User: The target is the Gam-like protein from Leptospira interrogans.

Target sequence: MFGNVDTVRERFALSEKQLDEISKINEKHKKEHLKWLQKISPIEIKLEGLLMEPNVDLVKIRKLLVEIGKYSAEIRINQISHRLAIEKVLTQDQKSKIKEQRPESKFPVNLFSPERIILPIQGILH

Starting minibinder: SRRERLLEIAREVIDDYEDDPEAREELYDVMEEWLDYAIYIDDVTEDEVRYMTPYELIAYVADQR

Expert: All structures and binding outcomes here are computed predictions, not measurements.

User: What does p.Asp20Glu/p.Asp42Pro do to the binder?

Expert: It brings a large predicted loss, so the start remains the current lead. Binder Asp20 has no stable contact, while Asp42 forms a salt bridge with target Arg76. Proline removes that charge and constrains the loop, a plausible cause, but the mutant cannot be placed reliably and neither mutation is tested alone.

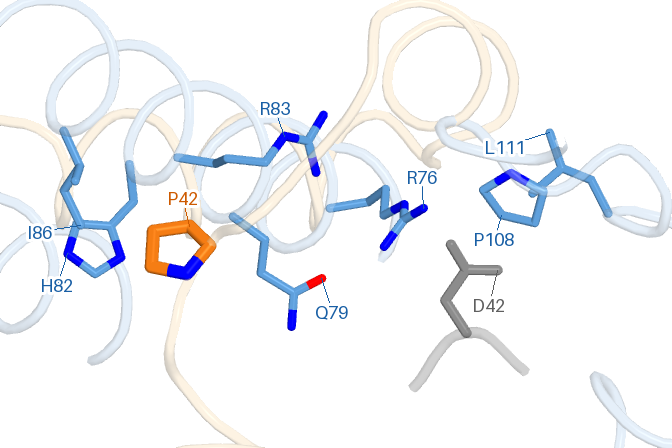
Close-up of p.Asp42Pro overlaid on the earlier pose near target Arg76, Gln79 and Arg83, with the old side chain gray, the new one orange and target residues blue. Here and below, any dashes link polar atoms that lie close in one sampled model; the text counts only contacts that most of the models share.

User: And p.Tyr40Asn?

Expert: Computed binding goes up, making this the current lead. The binder's loop tyrosine hydrogen-bonds to target Glu44, whereas the shorter asparagine bonds to the backbone of target Leu119. Neighboring binder Ile39 now rests against target Ser72 and Ile75, so the loop may fit more closely.

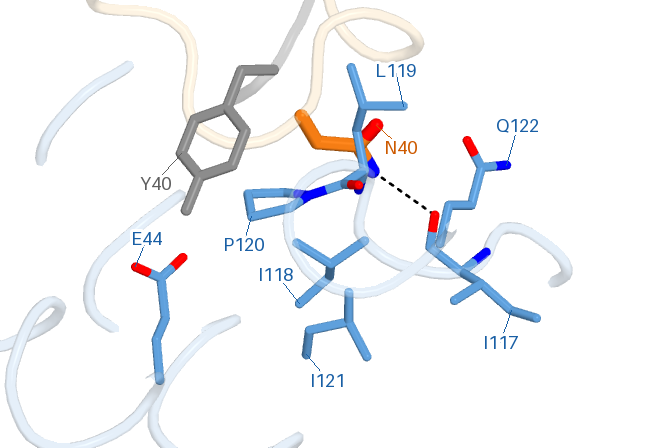
p.Tyr40Asn with target Glu44 and Leu119.

User: What about p.Glu18Met/p.Ala38Ser?

Expert: Predicted binding is improved, and both mutations carry forward. Binder loop residue 18 trades a hydrogen bond to target Thr7 for packing against Asn4, while Ser38 only grazes target Arg76. Binder Tyr17 also gains contacts with target Val8 and Gln101. Neither mutation can take sole credit.

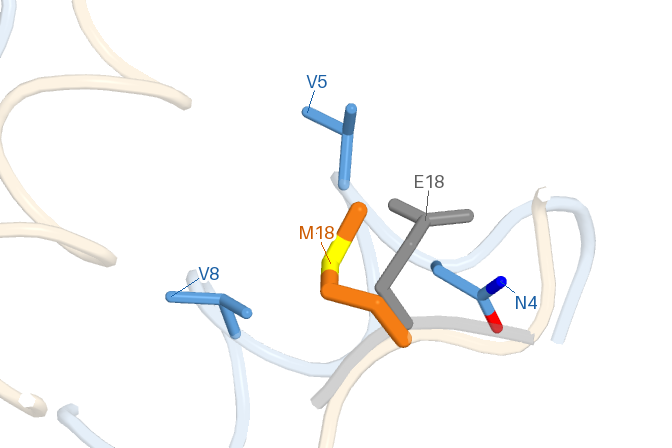
p.Glu18Met near target Asn4, Val5 and Val8, with the old binder overlaid on the new pose.

User: How does p.Trp34Tyr/p.Ser38Ala fare?

Expert: Predicted binding is essentially unchanged, and the current lead stays. In binder helix 2, Trp34 lies against target Arg76 and Gln79. Tyrosine keeps packing and hydrogen bonding with Arg76, apparently enough here. Binder residue 38 makes little contact either way.

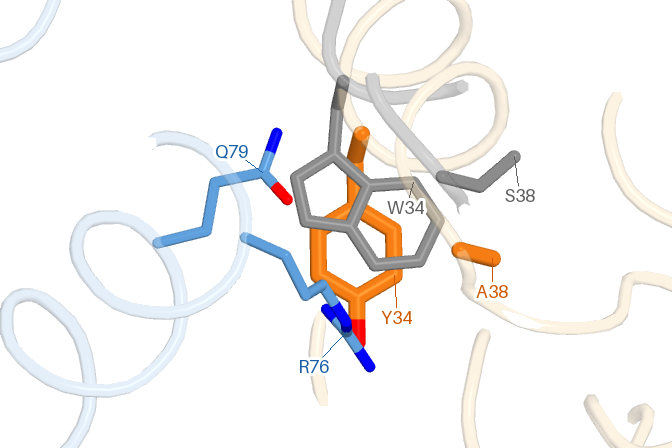
p.Trp34Tyr/p.Ser38Ala with target Arg76 and Gln79.

User: And p.Trp34Tyr/p.Tyr37Arg?

Expert: This mutant underperforms in silico and is dropped. Binder Tyr37 covers target Ser72 and Ile75, but arginine keeps only Ile75, and Tyr34 now just brushes target Gln79. Since Tyr34 is tolerated in the previous mutant, the arginine is the likelier cause, perhaps through repulsion from target Arg76.

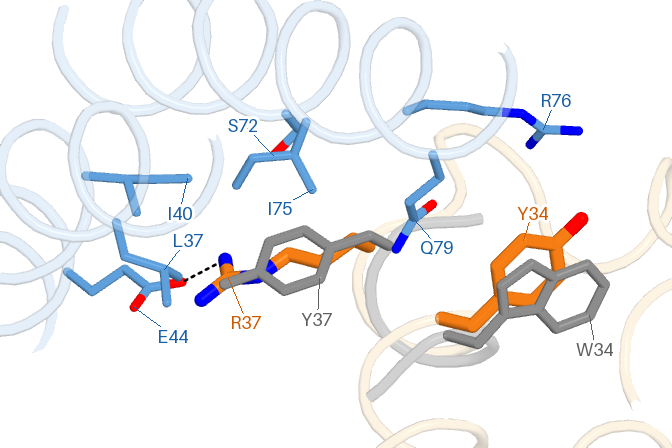
p.Trp34Tyr/p.Tyr37Arg with target Ser72, Ile75, Arg76 and Gln79.

User: What happens with p.Asp63Phe?

Expert: Computed binding goes down sharply, so it is not kept. In binder helix 3, Asp63 hydrogen-bonds to target Ser23 and Asn26 and forms a salt bridge with Lys30. Phenylalanine can do neither and hardly engages this polar patch. Binder Arg65 also loses its hydrogen bond to the backbone of target Leu19.

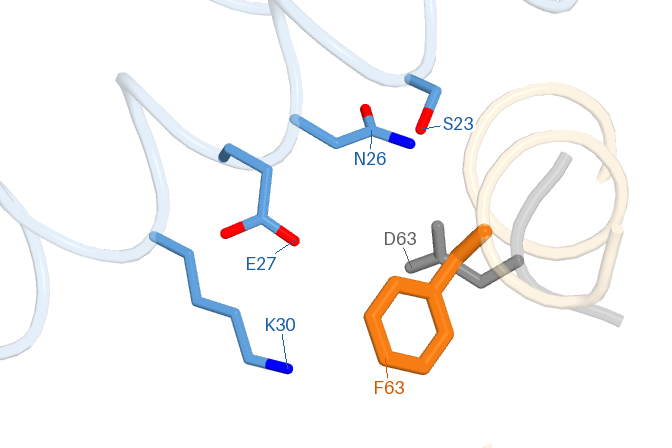
p.Asp63Phe with target Ser23, Asn26, Glu27 and Lys30.

User: How about p.Tyr37Asn/p.Tyr51Glu?

Expert: Predicted binding holds about level, leaving the current lead in place. Binder Asn37 gives up the packing on target Ser72 and Ile75. In helix 3, Glu51 gains a salt bridge with target Arg83 but faces the like charge of Glu87, which tyrosine hydrogen-bonds to. These effects may cancel.

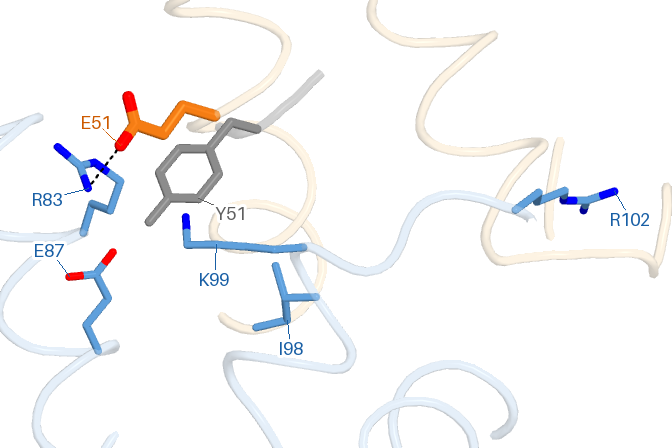
p.Tyr51Glu with target Arg83, Glu87 and Ile98.

User: And p.Ile58Leu/p.Val61Ile?

Expert: The mutant is predicted to bind worse and is set aside. Binder residue 58 keeps target Phe12 but swaps Leu14 for Leu90, while residue 61 still meets target Val5 and Val8. The contacts do not clearly explain the result, though this hydrophobic surface may be sensitive to shape.

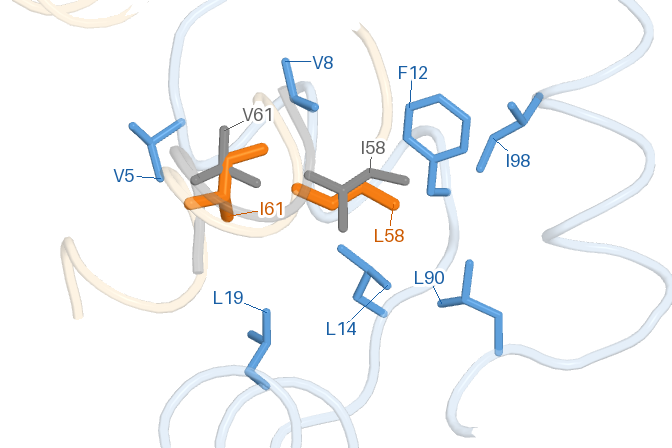
p.Ile58Leu/p.Val61Ile with target Val5, Val8, Phe12, Leu14 and Leu90.

User: What does p.Asp20Gly/p.Leu57Ile do?

Expert: It makes no real difference to computed binding, and the current lead stands. Binder residue 20 loses only a glancing contact with target Asn4, while Ile57 sits more firmly against target Val8 than leucine does.

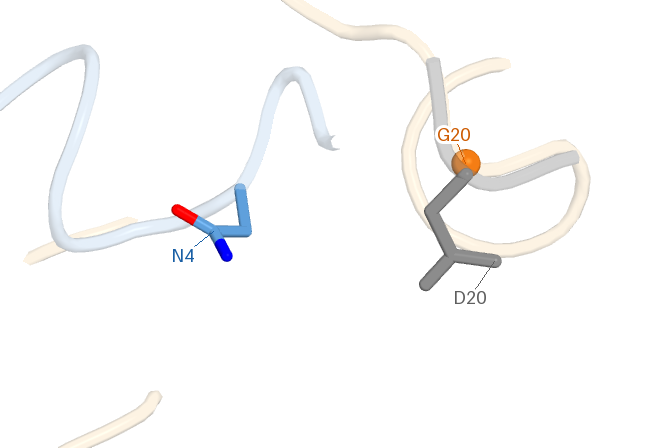
p.Asp20Gly with target Asn4.

User: What about p.Asp16Asn/p.Tyr55Phe?

Expert: That is a predicted gain, and it becomes the current lead. In binder helix 1, Asn16 keeps a backbone hydrogen bond to target Arg11 but loses the salt bridge. Phe55 retains packing on target Arg83, Ile86, Glu87 and Ile98, without the hydrogen bond to Glu87. Those losses do not explain a gain, although a partly buried site might prefer a ring with no hydroxyl.

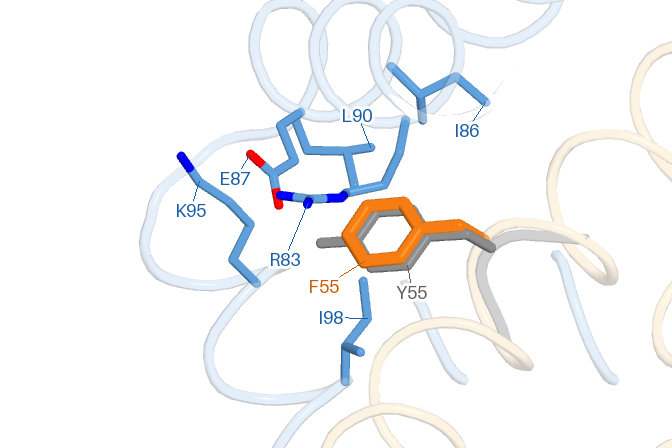
p.Tyr55Phe with target Arg83, Ile86, Glu87 and Ile98.

User: And p.Tyr17Leu/p.Trp34Ile?

Expert: Predicted binding is greatly reduced, and neither mutation is kept. Binder Leu17 still meets target Arg11, Phe12 and Gln101 but no longer reaches Val8. Ile34 leaves target Arg76 and Gln79 as the binder shifts position. Shrinking both aromatic residues may loosen its seating.

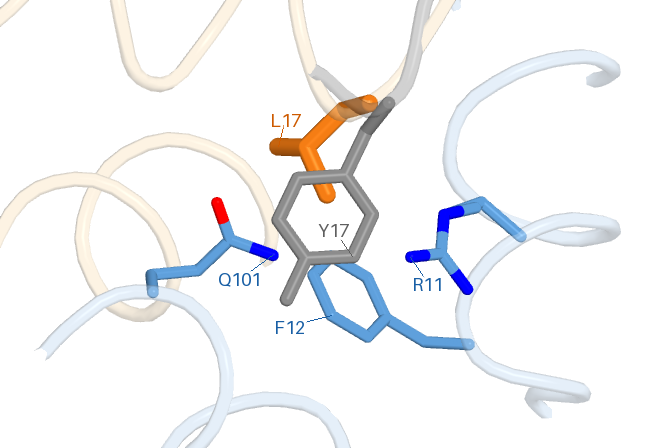
p.Tyr17Leu near target Arg11, Phe12 and Gln101, with the old binder overlaid on the new pose.

User: How does p.Ile9Tyr/p.Tyr17Trp/p.Glu56Lys/p.Ala59Glu fare?

Expert: It underperforms badly in silico and is discarded. Binder Tyr9 and Lys56 make no lasting target contact, Trp17 loses target Val8, and Glu59 adds bulk against target Asn26, His82 and Ile86. The binder moves, and its Trp34 loses contact with target Gln79. Crowding is possible, but no single mutation can be blamed.

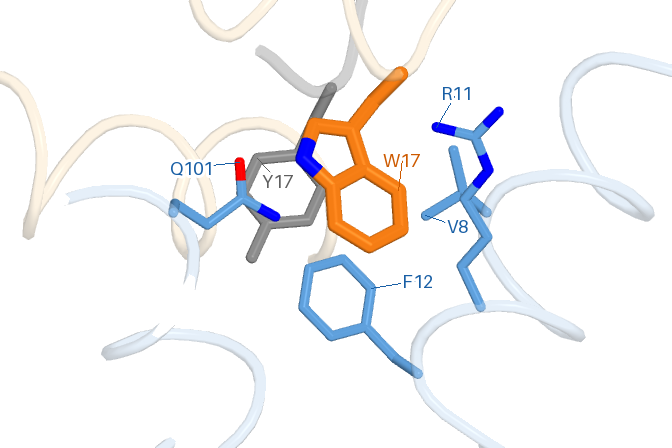
p.Tyr17Trp with target Val8, Arg11, Phe12 and Gln101.

User: What about p.Trp34Ile/p.Tyr51Glu?

Expert: The predicted loss is large, so the current lead remains. The binder shifts, and Ile34 has no stable contact. Glu51 leaves target Ile98 and Lys99 and pairs with Arg102, while lying close to the negative Glu87. Glu51 is tolerated alongside Asn37, so its effect seems to depend on context.

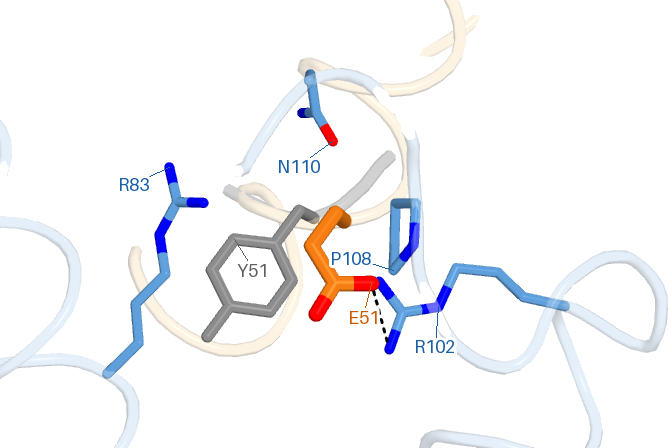
p.Tyr51Glu near target Arg83 and Arg102, with the old binder overlaid on the new pose.

User: And p.Trp34Ile alone?

Expert: Predicted binding is about the same, and Trp34 stays. Isoleucine loses target Arg76 but still leans on Gln79. The large losses in the double mutants containing Ile34 therefore probably come from the partner mutation or the combination.

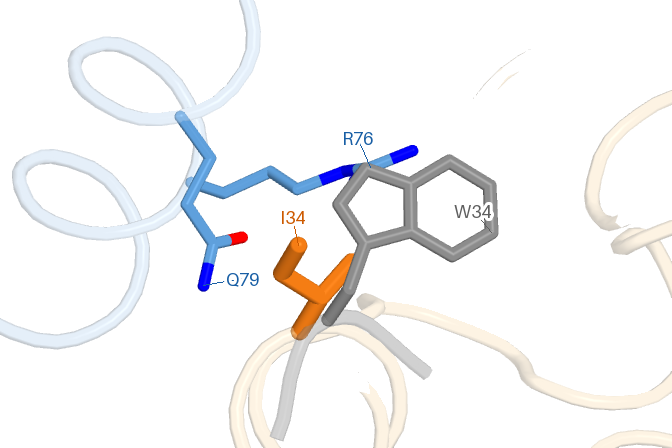
p.Trp34Ile with target Arg76 and Gln79.

User: What does p.Arg5Glu/p.Ile39Gly/p.Tyr51Glu/p.Pro54Val do?

Expert: It outperforms the current lead in silico and replaces it. Binder Val54 extends proline's contact with target Ile98 to Phe12 and Gln101, and may also suit helix 3 better. Glu51 trades the hydrogen bond to target Glu87 for a salt bridge with Arg83. Binder Glu5 makes no stable contact, and Gly39 only skims target Arg76. The credit belongs to the set.

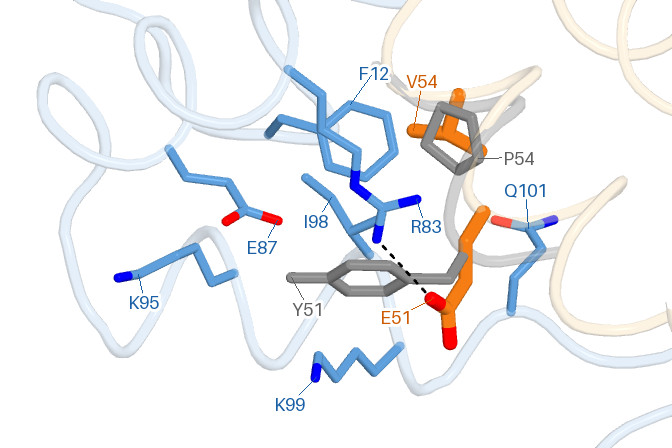
p.Tyr51Glu/p.Pro54Val with target Phe12, Arg83, Ile98, Lys99 and Gln101.

User: How about p.Asp19Ser?

Expert: Computed binding stays about level, so it is not adopted. Binder Asp19 rests against target Asn4, and serine hydrogen-bonds to it instead. Such bonds in a loop may add little over bonds to water.

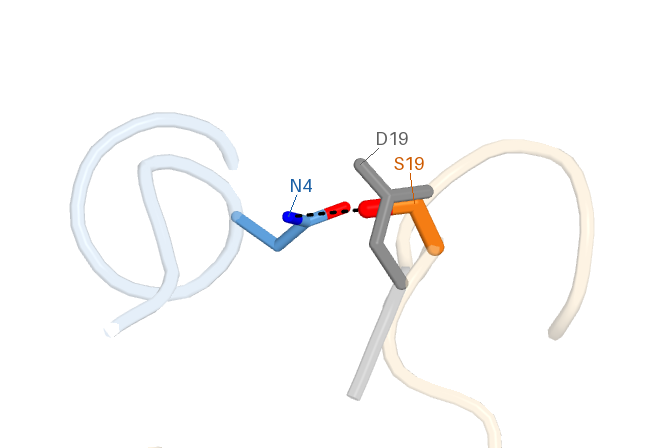
p.Asp19Ser with target Asn4.

User: And p.Asn16Asp/p.Asp19Ser?

Expert: Predicted binding is again effectively unchanged, and the current lead stays. Binder Ser19 bonds to target Asn4 as before, while residue 16 loses a faint contact with target Glu104. Restoring Asp16 has no apparent cost, hinting that Phe55 drives the earlier gain, though the background differs.

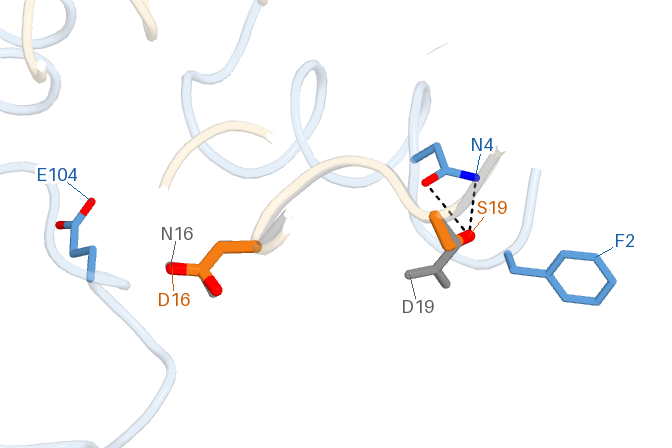
p.Asn16Asp/p.Asp19Ser with target Phe2, Asn4 and Glu104.

User: Which design is best overall, and what does this target want?

Expert: The best carries p.Arg5Glu/p.Asp16Asn/p.Glu18Met/p.Ala38Ser/p.Ile39Gly/p.Tyr40Asn/p.Tyr51Glu/p.Pro54Val/p.Tyr55Phe. It is predicted to bind far better than the start, with a confidently modelled interface.

Final sequence: SRREELLEIAREVIDNYMDDPEAREELYDVMEEWLDYSGNIDDVTEDEVREMTVFELIAYVADQR

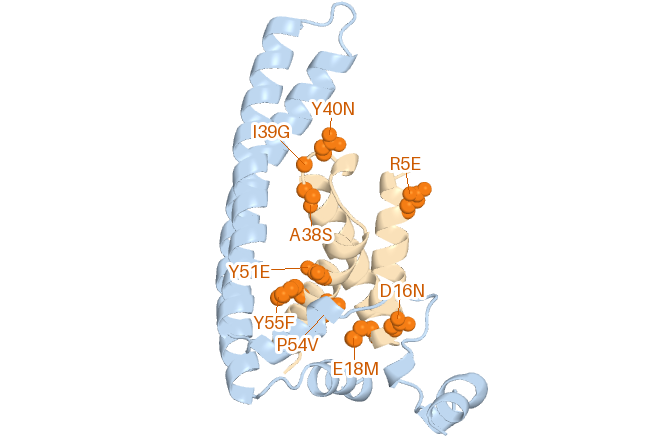
The whole final complex, with the target pale blue, the binder pale orange and side chains that differ from the start as orange spheres.

The predictions favor a hydrophobic face on binder helix 3, with Val54, Phe55, Ile58 and Val61 covering target Val5, Val8, Phe12, Leu14, Ile86 and Ile98. Binder Tyr17 joins it at target Val8, Arg11 and Phe12.

Around that face they favor matched polar groups: binder Asp63 for target Ser23, Asn26 and Lys30, binder Arg65 for target Glu16 and Asp20, and, depending on context, binder Glu51 for target Arg83. Asparagine is preferred to tyrosine at binder position 40, while positions 19 and 34 tolerate some change.

They argue most clearly against replacing binder Asp63 with a bulky nonpolar ring. On evidence from combined mutations only, they also disfavor proline at binder position 42, arginine at 37, leucine or tryptophan at 17, and reshaping 58 and 61 together.